Student: The target is bacterial glycine cleavage system protein H: MPINPQETIYYKRARFTTRLPLGRMYDRSHFWRLEMEPDLYRVGLTKFATRMLGDLVEVDFQAKVGDPVTFGQVLGTIEGFKAVSELYSMMEGEFAGLNTDLMNDPTLLDSDPYDAGWLYLIRGTAGETSLDVQGYIALLDATVDRMLEQQGSESKGKPC

The starting minibinder is: MIRERRLLAVYDFRLDGEPVEVSLYEAMNRGVLARLSRGGWVYARRQGDRVKFREKTRSGRVYNALVRSRDELAARIRDFPEEALERFFELLR

Where do they meet?

Tutor: The binder's strands face the target's acidic Asp55, Glu58, Asp60 and Glu79 and its nonpolar Val57 and Phe81, while its N-terminal loop lies near target Ala83. All structures and outcomes here are computed, not measured. Each variant is compared with the baseline, the best design so far.

Student: How does Glu4Leu/Lys56Glu in the binder alter the interaction?

Tutor: The predicted interaction is greatly diminished, with no reliable pose. Binder Glu4 only grazes target Lys82, but Lys56 forms a salt bridge with target Asp55. Reversing that charge plausibly causes repulsion, though the substitutions aren't tested separately.

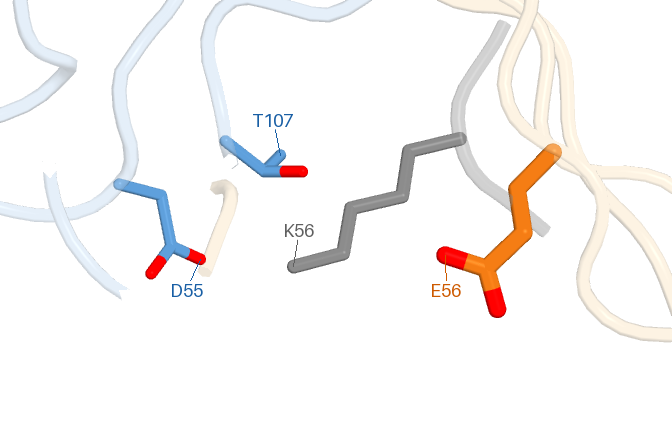
Lys56Glu near target Asp55 and Thr107, with the old side chain gray, the new one orange and target residues blue. In every panel, a dashed line is a polar contact in that particular model; only those that persist from model to model count as bonds in the text.

Student: How would Trp41Tyr/Asn64Tyr change the interaction?

Tutor: It would weaken it sharply, the prediction says, leaving no dependable pose. Binder Trp41 hydrogen-bonds to target Asp55 and rests on Val57 and Phe81, while binder Asn64 hydrogen-bonds to target Asn104's backbone. Tyrosines may not fit either arrangement.

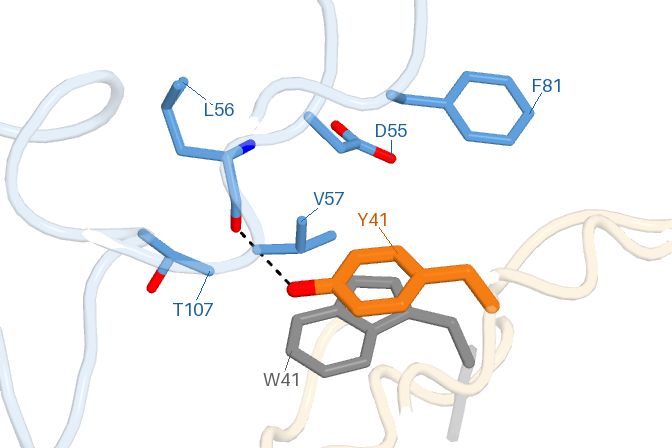
Trp41Tyr with target Asp55, Val57 and Phe81.

Student: Describe how Tyr43Trp/Arg54Gln binds compared with the baseline.

Tutor: It is predicted to bind far more weakly and cannot be placed with confidence. Binder Tyr43 lies against target Val57 and Glu58. Binder Arg54 pairs with that glutamate and hydrogen-bonds to the backbones of target Val57 and Met103. Glutamine lacks its charge and reach, and tryptophan may also crowd the site.

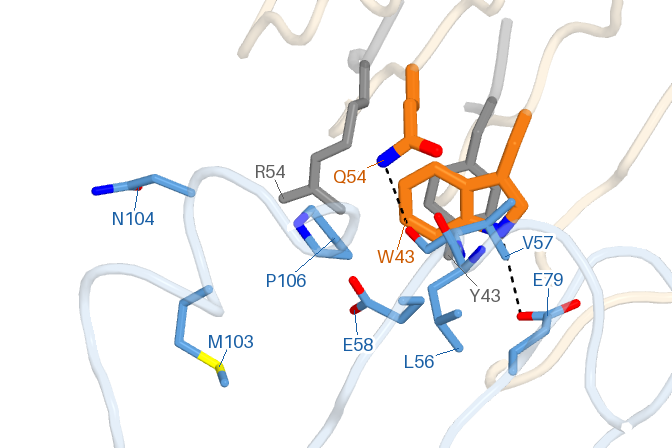
Arg54Gln and Tyr43Trp with target Val57, Glu58 and Met103.

Student: Would you expect Met1Gln/Asn64Leu to help engagement?

Tutor: No, it should hinder it. Binder position 1 makes only glancing contact either way. Leu64 cannot keep asparagine's hydrogen bond to target Asn104, and binder Val62 leaves target Asp105. Those losses seem to outweigh a new backbone hydrogen bond between binder Arg3 and target Val84.

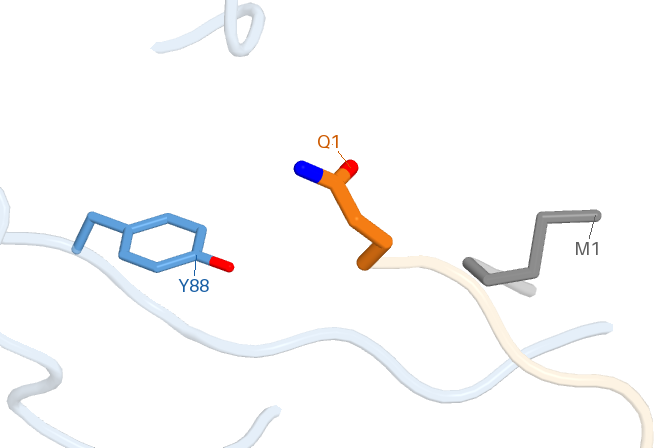
Met1Gln beside target Tyr88.

Student: Does Arg3Lys/Arg54Lys keep, gain or lose binding?

Tutor: It is likely to lose a great deal, and no trustworthy pose emerges. Binder Arg3 hardly contacts the target, so suspicion falls on Arg54. Lysine keeps the charge, but lacks the branched guanidinium group that can bond to target Glu58 and nearby backbone at once.

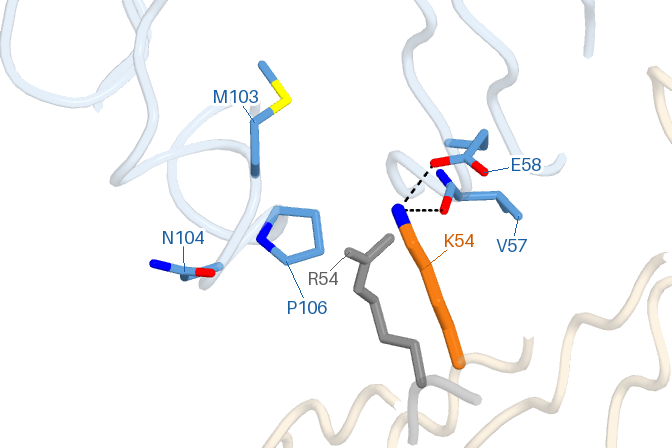
Arg54Lys with target Val57, Glu58 and Met103.

Student: What does Arg5Tyr/Arg54Phe do to the interaction?

Tutor: The modelled interaction is much diminished, with no settled pose. Binder Arg5 pairs with target Glu79 and hydrogen-bonds to the backbones of Gly80 and Phe81. Neutral rings here and at binder position 54 remove two charges suited to this acidic surface.

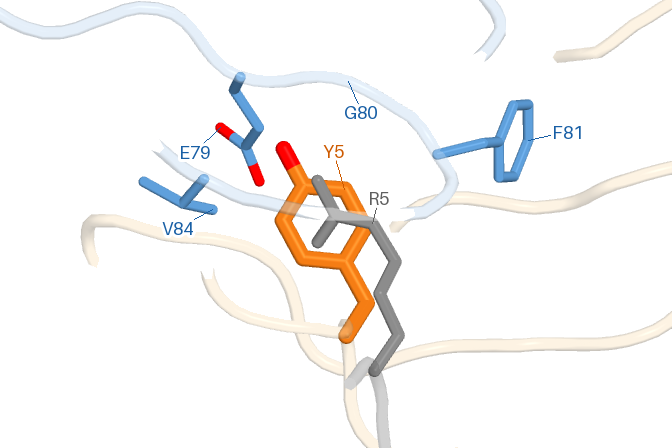
Arg5Tyr, laid onto the earlier design's pose, with target Glu79, Gly80 and Phe81.

Student: How would Ile2Phe/Asn29Phe change things?

Tutor: It would be expected to strengthen binding, and it becomes the baseline. Binder Ile2 rests only on target Ala83, whereas Phe2 also reaches Ala49, Met52, Leu53 and Ser85, apparently filling a largely hydrophobic patch. Binder Phe29 settles against target Asp60, which asparagine only brushed. Binder Met1 and Arg3 also gain backbone hydrogen bonds to target Ser85 and Val84, and Arg3 pairs with target Glu86. Either substitution could contribute.

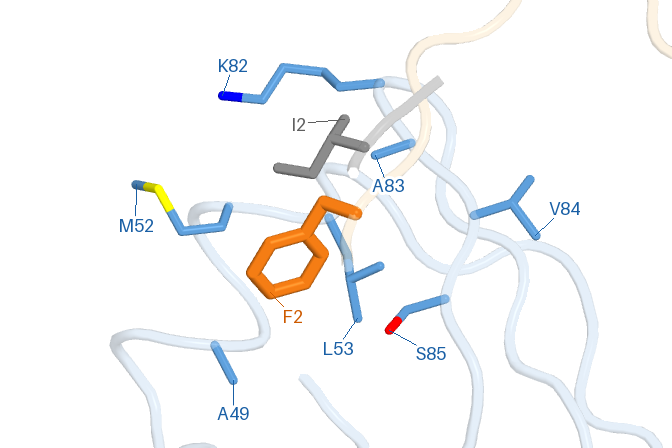
Ile2Phe with target Ala49, Met52, Leu53 and Ala83.

Student: How does Met1Arg/Phe2Arg/Arg45Gln compare with that baseline?

Tutor: It binds far more weakly in the prediction, without a credible pose. Binder Met1 bonds through its backbone, which arginine could also do. Likelier problems are a charge in Phe2's hydrophobic patch and the loss of binder Arg45's salt bridges to target Glu58 and Asp60.

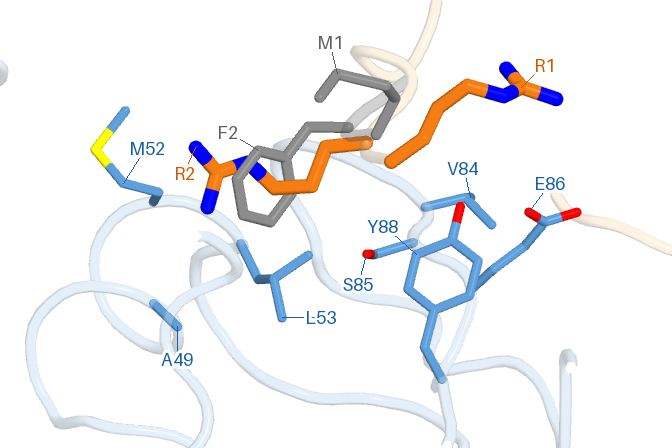
Phe2Arg and Met1Arg with target Met52, Leu53, Ser85 and Glu86.

Student: Should Tyr43Phe/Asn64Trp help the binder engage?

Tutor: No, it should hinder engagement severely. Binder Phe43 still lies on target Val57 and Glu58, but Trp64 loses the hydrogen bond to target Asn104, and binder Phe29 leaves target Asp60. As with leucine, a small polar side chain seems better at 64, though losing Tyr43's hydroxyl may matter too.

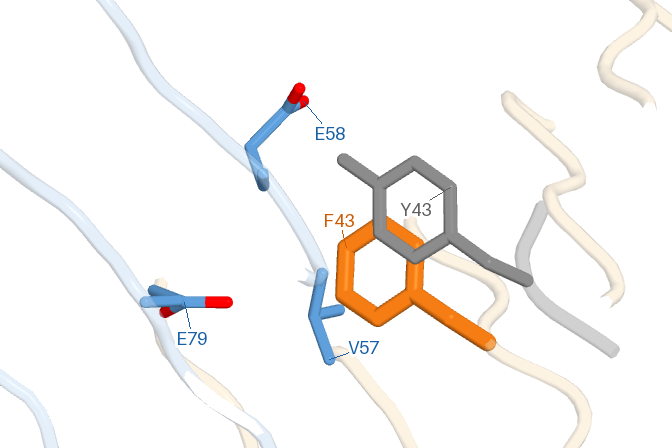
Tyr43Phe with target Val57, Glu58 and Glu79.

Student: Is Met1Phe/Arg3Val/Trp41Phe expected to keep, gain or lose binding?

Tutor: It is likely to lose heavily, and its placement is uncertain. Valine cannot replace binder Arg3's salt bridge to target Glu86, nor phenylalanine Trp41's hydrogen bond to target Asp55. The effect on binder Met1's backbone bond to target Ser85 is unknown.

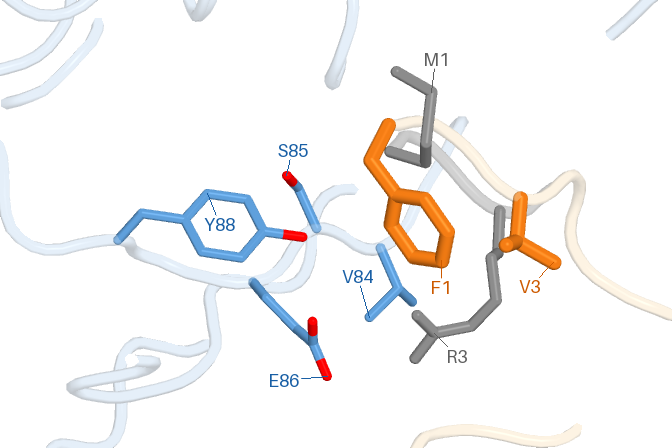
Met1Phe and Arg3Val with target Val84, Ser85 and Glu86.

Student: State how Phe2Leu/Lys52Ile alters the interaction.

Tutor: It is strongly diminished in the model. Binder Leu2 keeps target Met52, Leu53 and Ala83 but misses Ala49 and Ser85. Binder Ile52 gives up lysine's salt bridge to target Glu58 and finds no stable partner. Poorer filling and lost charge pairing may both count.

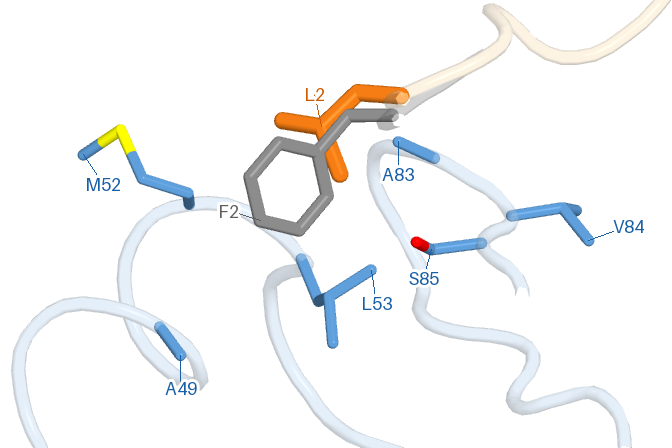
Phe2Leu with target Ala49, Met52, Leu53 and Ser85.

Student: What would Glu4Arg/Met28Glu/Leu33Ala do?

Tutor: It would strengthen predicted binding, so all three carry forward. The contacts don't explain why. Binder Arg4 remains peripheral, Glu28 keeps the backbone hydrogen bond to target Glu79 but loses Thr77, and Ala33 keeps target Phe81 but loses Val57.

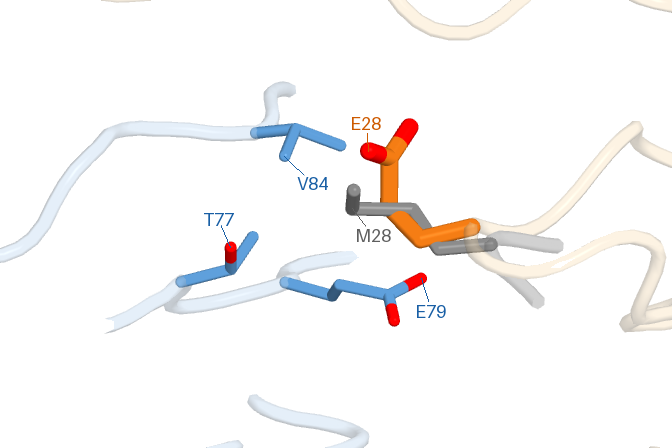
Met28Glu with target Thr77, Glu79 and Val84.

Student: Describe how Arg5Asn/Ala34Met binds relative to the baseline.

Tutor: It is expected to bind much more weakly. Binder Asn5 still hydrogen-bonds to the backbone around target Gly80, but loses arginine's salt bridge to Glu79. Binder position 34 only skims target Phe81 either way, so the missing charge is the more visible suspect.

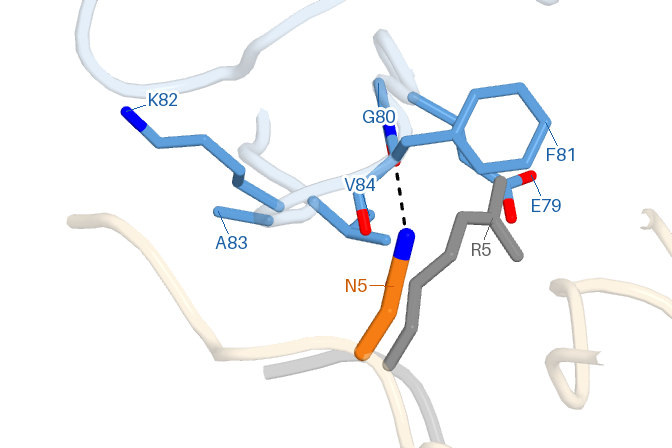
Arg5Asn with target Glu79, Gly80, Phe81 and Lys82.

Student: Would you expect Phe2Ala/Trp41Tyr/Arg45Asn to help?

Tutor: No, it should hinder engagement greatly. Binder Ala2 leaves the hydrophobic patch, and neighbouring Met1 and Arg3 lose their bonds to target Ser85 and Glu86. Binder Asn45 drops the salt bridge to target Asp60. Tyr41 keeps tryptophan's packing but moves its hydrogen bond from target Asp55 to Leu56's backbone, so it may be the mildest change.

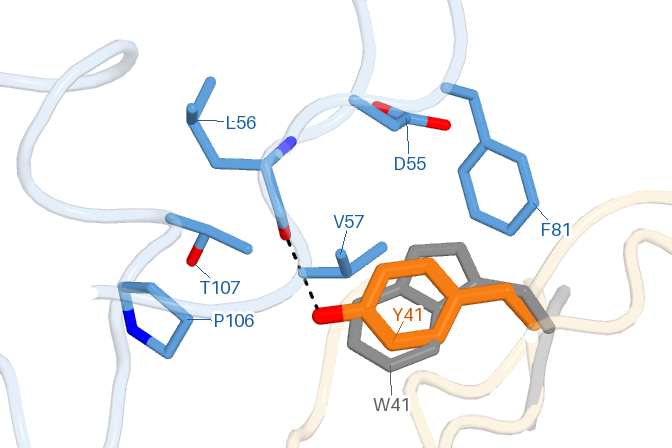
Trp41Tyr with target Asp55, Leu56, Val57 and Phe81.

Student: Will Arg5Tyr/Arg35Val keep, gain or lose binding?

Tutor: It is likely to lose substantially. Binder Tyr5 offers target Glu79 a hydrogen bond in place of a salt bridge, and Val35 loses arginine's pairing with target Asp55. Both still touch target Phe81, suggesting that packing alone cannot replace these charges.

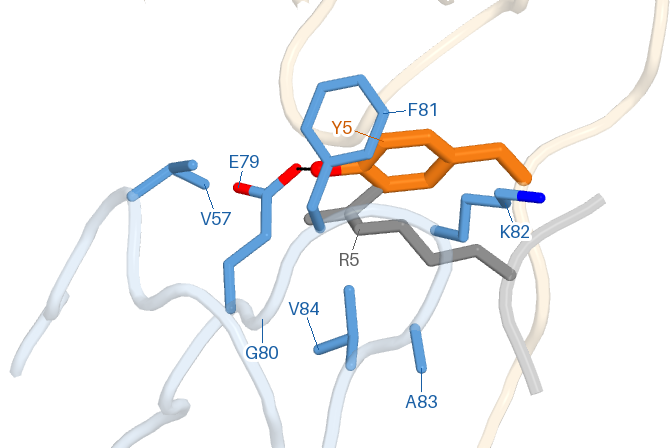
Arg5Tyr with target Glu79, Gly80 and Phe81.

Student: How does Ala27Phe/Lys56Arg alter the interaction?

Tutor: The predicted interaction is enhanced, and both are kept. Binder Ala27 scarcely reaches target Glu79, whereas Phe27 lies against Val57, Glu79 and Phe81. Binder Arg56 stays on target Thr107 but loses lysine's salt bridge to Asp55. The added packing plausibly explains the gain, although no variant isolates it.

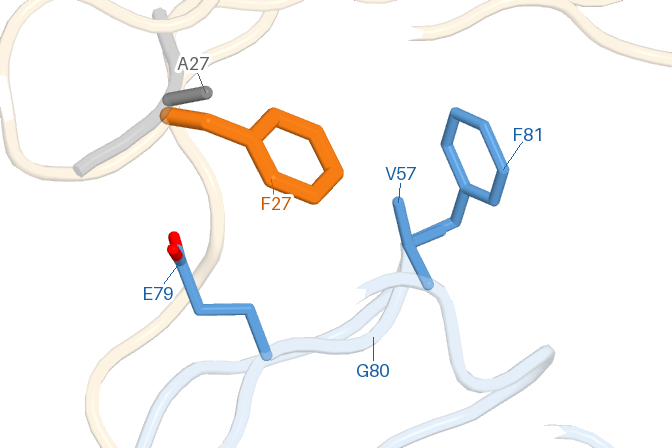
Ala27Phe with target Val57, Glu79 and Phe81.

Student: Which design is best overall?

Tutor: That last one, which has a confidently modelled interface and is predicted to bind far better than the start. It carries Ile2Phe/Glu4Arg/Ala27Phe/Met28Glu/Asn29Phe/Leu33Ala/Lys56Arg: MFRRRRLLAVYDFRLDGEPVEVSLYEFEFRGVAARLSRGGWVYARRQGDRVKFRERTRSGRVYNALVRSRDELAARIRDFPEEALERFFELLR

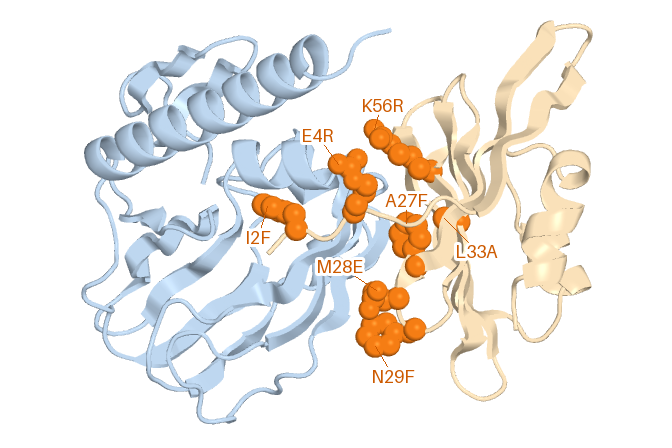
The final complex, with the target pale blue, the binder pale orange and side chains that differ from the start as orange spheres.

Student: So what does this target want from a binder?

Tutor: The predictions favor large aromatic side chains on its nonpolar patches: binder Phe2 against target Ala49, Met52 and Leu53, and binder Phe27 and Trp41 against target Val57 and Phe81, with Tyr43 alongside.

They also favor positive charges facing its acids: binder Arg3 for target Glu86, Arg5 for Glu79, Arg35 for Asp55, Arg45 for Asp60, and Lys52 and Arg54 for Glu58. The binder's Arg5, Arg54 and small polar Asn64 also hydrogen-bond to the target's backbone.

Since substitutions always come in groups, individual verdicts are inferences. Still, the predictions argue against shrinking or charging binder position 2, neutralizing those basic residues, replacing Arg54 even with lysine, putting an acid at 56, or placing hydrophobic bulk at 64.